The site on this putative pre-16S rRNA nuclease from Verrucomicrobiae poses a problem of mixed chemistry: its helices and loops place alanine, leucine and methionine side chains beside charged and polar groups. A binder, here a 118-residue nanobody, has to cover the nonpolar surface without leaving buried polar atoms unpaired. All structures and binding effects below come from the evaluation of computed models, not from measurement.

Target sequence: MNALGIDHGDKRMGIAGGDALGMMAHPLEMILAKPFENFLKRLEEILAERQVEQIVVGMPRNMDGSFGPQAVKVQEFVALLEKSVTVPVRTWDERLTSVAAERALREAGINAKDAKAKVDASAAAVMLQGYLDSLSM

Starting nanobody: QVQLVESGGGLVQPGGSLRLSCVDSRSFFSAFVMNWYRQAPGKERELVAALIVALGTLYADSVKGRFTISRDNAKNTVYLQMRDLKPEDTAVYYCNLVSLAPGAPSPWGQGTQVTVSS

Computed backbone of the complex, before any changes:
Amino acid sequence: MNALGIDHGDKRMGIAGGDALGMMAHPLEMILAKPFENFLKRLEEILAERQVEQIVVGMPRNMDGSFGPQAVKVQEFVALLEKSVTVPVRTWDERLTSVAAERALREAGINAKDAKAKVDASAAAVMLQGYLDSLSM
Amino acid sequence: QVQLVESGGGLVQPGGSLRLSCVDSRSFFSAFVMNWYRQAPGKERELVAALIVALGTLYADSVKGRFTISRDNAKNTVYLQMRDLKPEDTAVYYCNLVSLAPGAPSPWGQGTQVTVSS
Repeated sequence: MNALGIDHGDKRMGIAGGDALGMMAHPLEMILAKPFENFLKRLEEILAERQVEQIVVGMPRNMDGSFGPQAVKVQEFVALLEKSVTVPVRTWDERLTSVAAERALREAGINAKDAKAKVDASAAAVMLQGYLDSLSM
Repeated sequence: QVQLVESGGGLVQPGGSLRLSCVDSRSFFSAFVMNWYRQAPGKERELVAALIVALGTLYADSVKGRFTISRDNAKNTVYLQMRDLKPEDTAVYYCNLVSLAPGAPSPWGQGTQVTVSS
């Protein structure tokens, strides 16, 4: 499965790709979120160049309710994207993936502050990796 | 049940090289962190190297510049290339994979013995 991950942001979208075997995610680029038509043009170039079969968008899930408005923005983005591209689009729980990634880094000997910073800096790739890991179960 | 199998250890002279391999018994896996640990007699298990998807590699200070962790996705194998081996590298080496998917962690494998002696 050749998947592309998107980390939605108000100003910039983080883009990550999987390798050809669908095992490892890596960051690709940041694309300005607005205007949407410019974002879409660049996205479609990436979809074609990499022969993407699926888009995975990170969904901020509330465990305490604090991310309700962000989830709505992501849902609206996903709906617009689904109308605009021909490849399937799905969402993946961004929050639980980030917590799991931070824990895994700490277990690998990285302190908590650095672990959080590393996960934040590569959010799209970390989210996509969580999705890819779920498929190998 | 996921089972990791380490191999490639052996007896080597100081200054020598070995390449350790770690294979998951299933045919295919993905993981966020791929680790090598080692445990010398009478000591605690310690992290030697980590390969972290999208974030790069991490090495213990004692092996930095001598050991290289890598992954061959096509062979579903994680490697630890060890060069310029020293007697203090003598230990049983274990690999460990950390997935971001929910589930129980994989149990430790048997490990592979590395012995460096003149």

Residues are numbered sequentially along each chain, not by an antibody convention. Mutations always refer to the nanobody, and each trial is compared with the reference, the best design up to that point.

Trial 1 applies F28K/F32G to CDR1 of the starting design. Phe28 rests on the target's Leu21 and Met23, and Phe32 on its Ala101, Ala104, Leu105, Val126 and Gln129. The variant is predicted to bind much better and becomes the reference. Lys28 has no persistent contact, but the Gly32 backbone hydrogen-bonds to target Asp133, and the backbones of binder Ser30 and Ala54 gain bonds to target Ser136 and Ser122, respectively. Removing aromatic bulk may let the main chain settle closer, although neither mutation is tested alone.

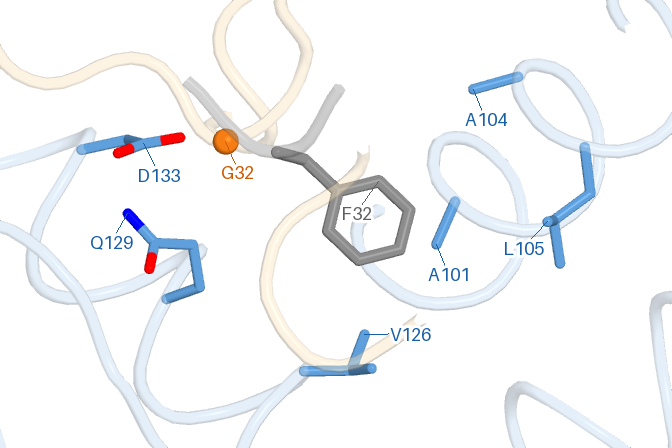
F32G beside target Ala101, Ala104, Leu105, Val126, Gln129 and Asp133, with the old side chain gray, the new one orange and target residues blue. Here and below, any dashes link polar atoms that lie close in one sampled model; only those that persist from model to model count as bonds in the text.

Trial 2 introduces I52V/V53T in CDR2, where Ile52 contacts target Ala104 and Leu105, and Val53 contacts target Met24 and Gln129. Predicted binding is essentially unchanged, and the reference stays. Val52 keeps the same partners, while Thr53 hydrogen-bonds to Gln129 but leaves Met24. Binder Ala54 and Leu55 also lose their links to target Ser122 and Lys118, so gains and losses plausibly cancel.

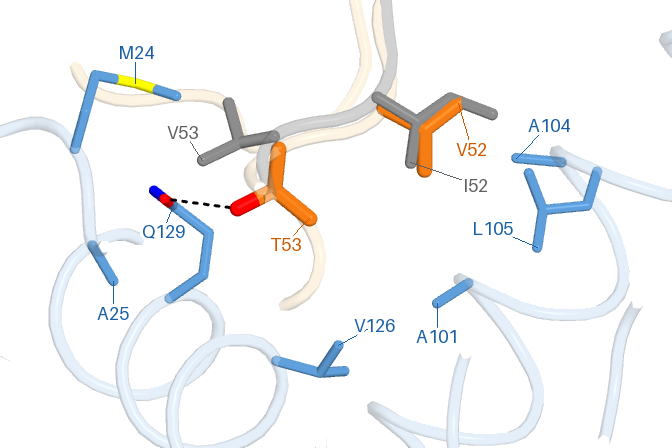
I52V/V53T with target Met24, Ala104, Leu105, Gln129 and nearby residues.

Trial 3 tests G32K/M34W in CDR1. Gly32 bonds through its backbone to target Asp133, and Met34 only grazes target Met24. This design is predicted to bind much worse and is dropped. No reliable arrangement of the complex emerges, so new contacts cannot be assigned. Either larger side chain could obstruct the loop's close approach.

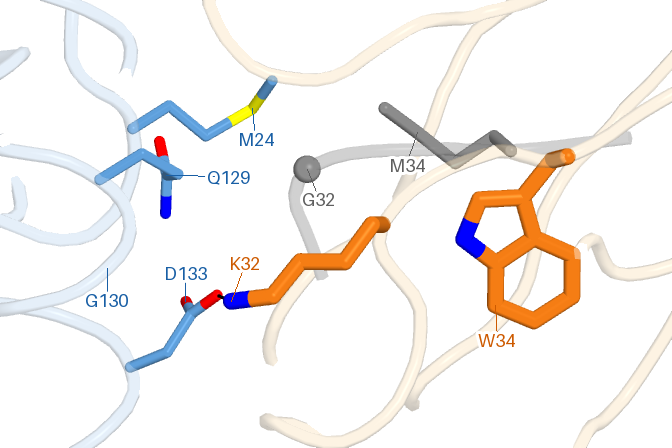
G32K/M34W near target Met24, Gln129, Gly130 and Asp133.

Trial 4 moves to CDR3 with L100H/A104F. Leu100 lies against target Thr97, Ala100, Ala101 and Gln129, with backbone hydrogen bonds to Thr97 and Asp133, while binder Ala104 touches target Met137. The pair is predicted to bind worse and is not kept. The nanobody shifts position: His100 bonds to Thr97 and Asp133 and contacts target Gly130, Phe104 finds no lasting partner, and binder Ser30 loses bonds to target Met23, Gln129 and Asp133. A polar ring may suit the alanine-lined surface less well than leucine, though Phe104 could also drive the shift.

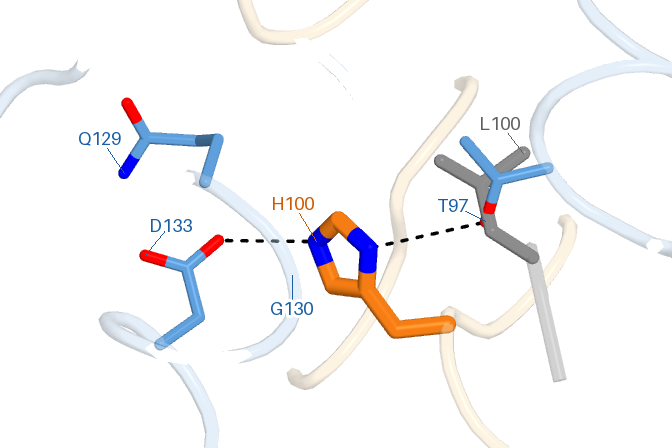
L100H with target Thr97, Gln129, Gly130 and Asp133, the old binder superposed on the new pose.

Trial 5 makes the single CDR1 mutation S30W. Ser30 hydrogen-bonds to target Gln129, Asp133 and the Met23 backbone, and through its own backbone to Ser136. With tryptophan the nanobody is predicted to bind much better, and this becomes the reference. Trp30 contacts target Met23, Met24, Leu132, Leu135 and Ser136, bonds to the backbones of Met23 and Leu132, and retains the Ser136 bond. The indole probably succeeds by covering nonpolar surface beyond serine's reach while still offering a hydrogen-bond donor.

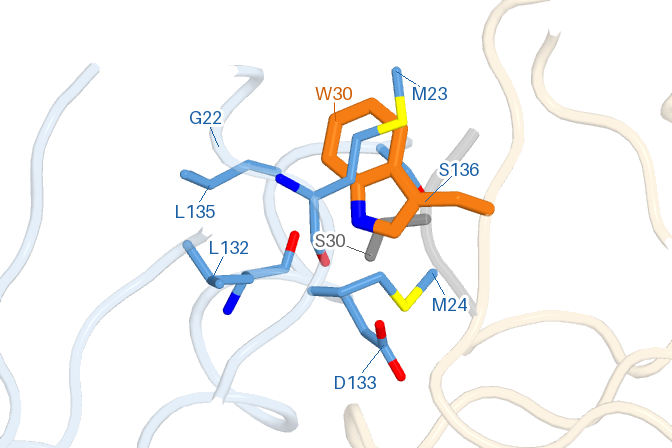
S30W among target Met23, Met24, Leu132, Asp133, Leu135 and Ser136.

Trial 6 examines A31W at the next CDR1 position, where alanine makes only marginal contact with target Met24, Gln129 and Asp133. The variant is predicted to bind far worse and is discarded. Trp31 merely brushes Asp133, while binder Trp30 loses its contacts with target Met24 and Leu135 and its bond to Ser136. The added ring seems to unseat its neighbor without finding a place of its own.

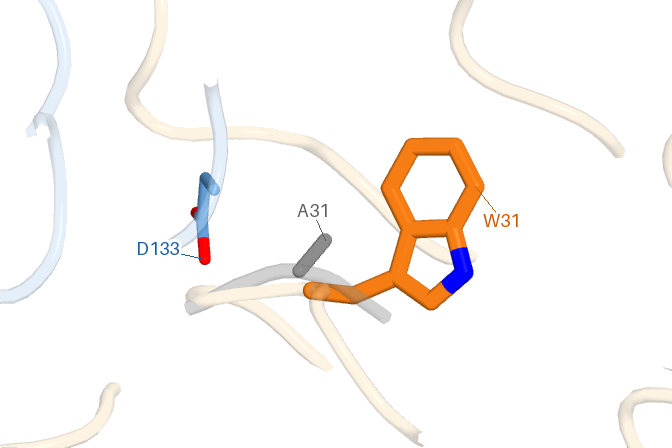
A31W next to target Asp133.

Trial 7 introduces S99M in CDR3, replacing a serine that scarcely reaches target Asp133. The methionine variant is predicted to bind much worse, leaving the reference in place. Met99 does contact target Asp133 and Met137, but binder Trp30 loses its hold on target Leu132 and Leu135. A nonpolar chain is a poor partner for a carboxylate, and its length may push CDR1 out of position.

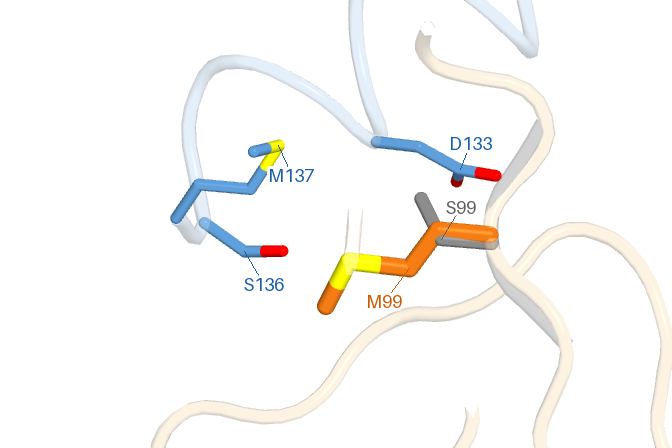
S99M with target Asp133, Ser136 and Met137.

Trial 8 combines A31V in CDR1 with L58H in CDR2. Ala31 sits at the margin of target Met24, Gln129 and Asp133, and Leu58 rests on target Ala108 and Ile110. Together they yield a design predicted to bind worse, which is set aside. Val31 remains marginal, His58 keeps leucine's partners and adds target Leu105, and binder Trp30 loses target Leu135. Either branching beside Trp30 or polarity on an aliphatic patch could be responsible.

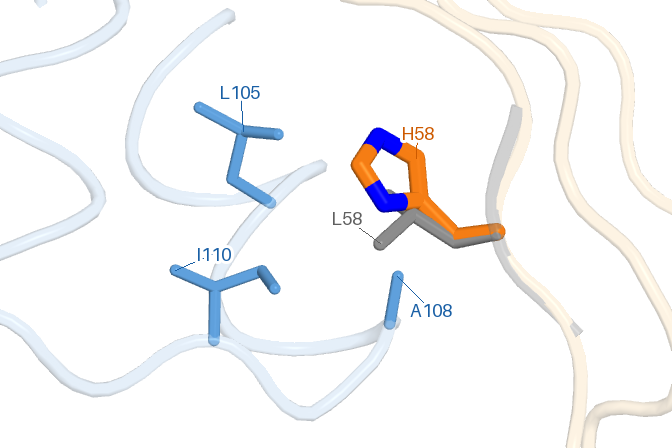
L58H against target Leu105, Ala108 and Ile110.

Trial 9 tests W30A, removing the CDR1 indole that spans target Met23, Met24, Leu132, Leu135 and Ser136. The alanine variant is predicted to bind far worse and is not retained. Ala30 contacts target Asp133 and preserves the backbone bond to Ser136, but the other interactions disappear. This supports the view that the side chain supplies most of this position's value.

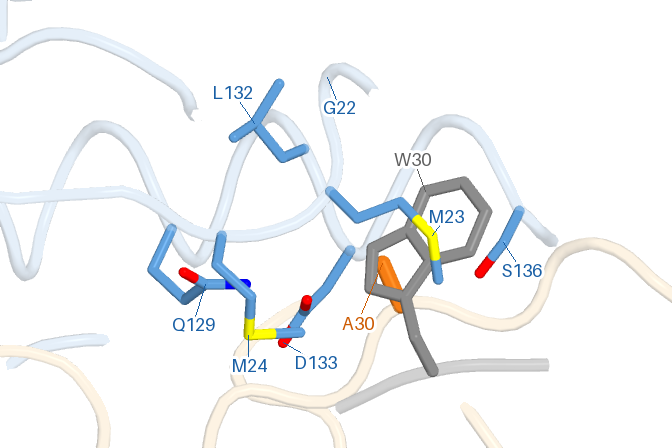
W30A with target Met23, Met24, Leu132, Asp133, Ser136 and nearby residues.

Trial 10 applies S99T to the CDR3 serine at the fringe of target Asp133. The nanobody is predicted to bind worse, so serine stays. Thr99 now presses on Asp133, with no other evident change in contacts. The cause is uncertain, but both threonine and methionine add nonpolar bulk beside the carboxylate, and the larger residue costs more.

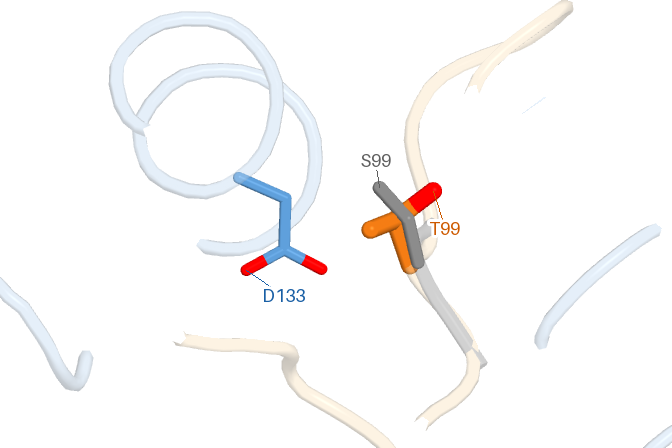
S99T beside target Asp133.

Trial 11 places L100P/A101N in CDR3. Leu100 contacts target Thr97, Ala100, Ala101 and Gln129 and bonds through its backbone to Thr97 and Asp133, while binder Ala101 touches target Asp133 and Ser134. The result is predicted to bind much worse and is abandoned. In a displaced complex, Pro100 meets target Trp92, Asn101 has no stable partner, and binder Trp30 moves from target Met23 and Met24 toward Gly130 and Asp133. Proline lacks a backbone NH and restricts the loop, which may explain the displacement, although Asn101 could contribute.

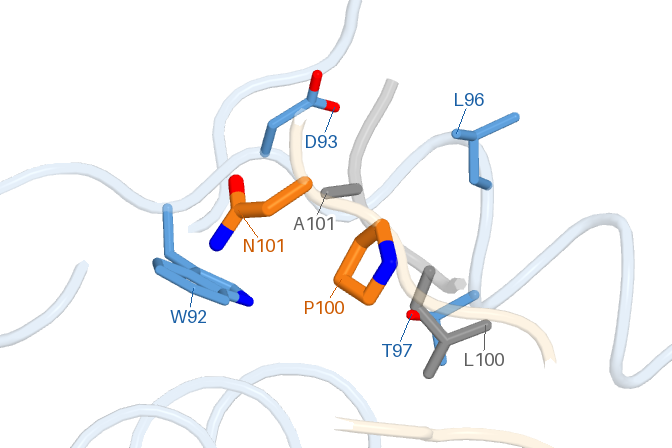
L100P/A101N with target Trp92, Asp93, Leu96 and Thr97, the old binder superposed on the new pose.

Trial 12 makes K28Y/W30F in CDR1. Lys28 only skims target Ser136, whereas Trp30 engages target Met23, Met24, Leu132, Leu135 and Ser136. This combination is predicted to bind far worse, and the reference stands. Tyr28 is as peripheral as lysine. Phe30 keeps the methionine contacts and the backbone bond to Ser136, but misses Leu132 and Leu135 and no longer bonds to the Met23 backbone. The smaller ring, which has no donor, is the likelier cause, though it is not isolated.

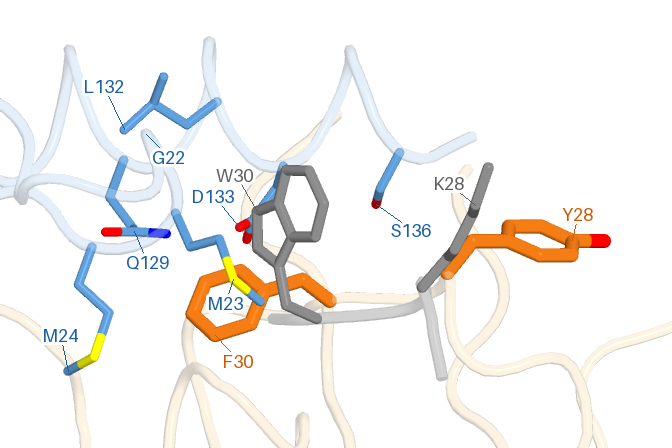
K28Y/W30F near target Met23, Met24, Leu132, Asp133 and Ser136.

Trial 13 introduces K28R/A31R in CDR1, where Lys28 lightly touches target Ser136 and Ala31 lightly touches target Met24, Gln129 and Asp133. The design is predicted to bind about as well as the reference and does not replace it. Arg28 reaches target Met23, and Arg31 bonds to the backbones of Asp133 and Ser136, while binder Leu100 loses its packing against target Thr97. Position 31 can apparently accept a long residue, perhaps because arginine is flexible and polar, unlike tryptophan or valine.

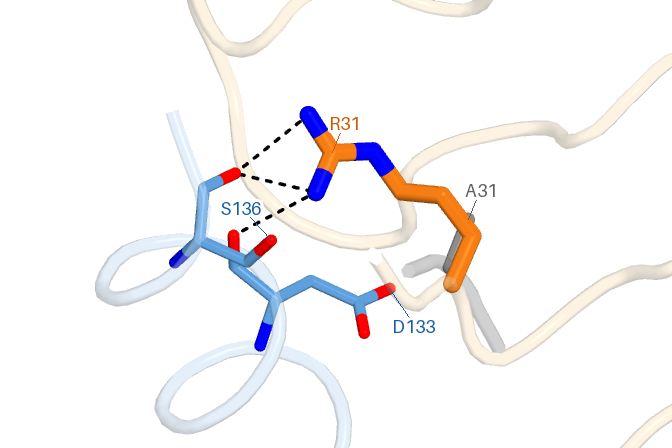
A31R with target Asp133 and Ser136.

Trial 14 pairs V33I in CDR1 with A104G in CDR3. Val33 rests on target Ala104, and the binder's own Ala104 on target Met137. The variant is predicted to bind better and becomes the reference. Ile33 keeps the same partner, and Gly104 makes only faint contact with Met137. These contacts do not explain the gain, which might come from a snugger isoleucine or a more flexible CDR3.

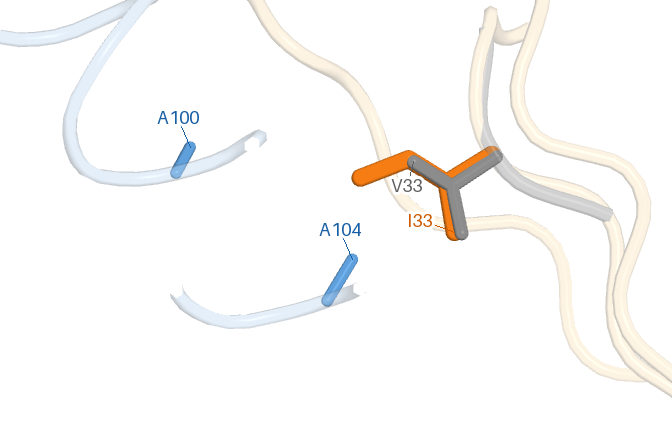
V33I beside target Ala100 and Ala104.

Trial 15 tests L100N/G104Y in CDR3. Leu100 lies on target Thr97, Ala100, Ala101 and Gln129, with backbone bonds to Thr97 and Asp133, and Gly104 just reaches target Met137. These mutations give a nanobody predicted to bind much worse, and they are not carried forward. The model yields no dependable binding geometry. As in trial 4, a polar residue at 100 accompanies an aromatic one at 104, so their effects cannot be separated.

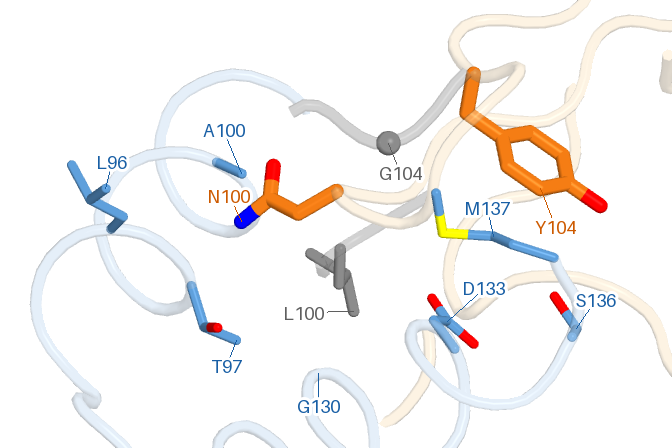
L100N/G104Y, superposed on the earlier design's pose, with target Thr97, Ala100, Asp133, Met137 and nearby residues.

The best design overall is that of trial 14, carrying F28K/S30W/F32G/V33I/A104G. It is predicted to bind much better than the starting nanobody, with a confidently modelled interface.

Final nanobody: QVQLVESGGGLVQPGGSLRLSCVDSRSKFWAGIMNWYRQAPGKERELVAALIVALGTLYADSVKGRFTISRDNAKNTVYLQMRDLKPEDTAVYYCNLVSLAPGGPSPWGQGTQVTVSS

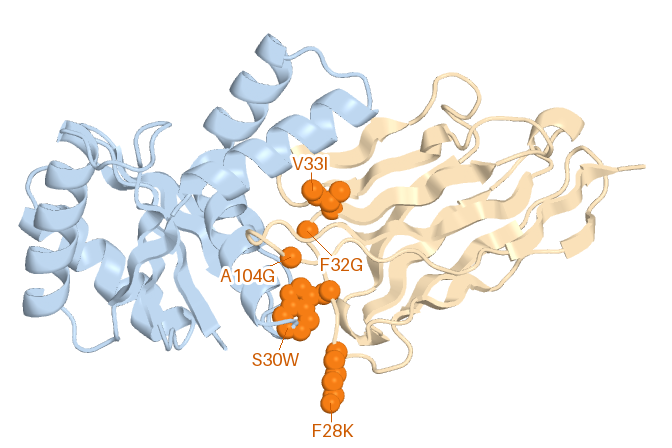
The final complex, with the target pale blue, the nanobody pale orange and side chains that differ from the start as orange spheres.

For this target, the predictions most clearly favor tryptophan at binder position 30, where it covers target Met23, Met24, Leu132 and Leu135 and bonds to their surrounding backbone. They also favor backbone hydrogen bonds to target Asp133 from Gly32 and Leu100, with the leucine side chain on target Ala100 and Ala101, although both binder positions are varied only alongside others. Aliphatic residues at binder positions 33, 47, 52, 55 and 58 cover the helical surface around target Ala104, Leu105 and Ala108. Position 28 needs no firm contact, and the best design keeps small residues at 31, 99 and 104.

The predictions argue against shrinking Trp30, placing tryptophan at 31 or enlarging Ser99. With less certainty, they disfavor bulk at 32 or 34, polar residues or proline at 100, and aromatic rings at 104. Added contacts are not expected to help in themselves, especially when they come at the cost of those made by Trp30.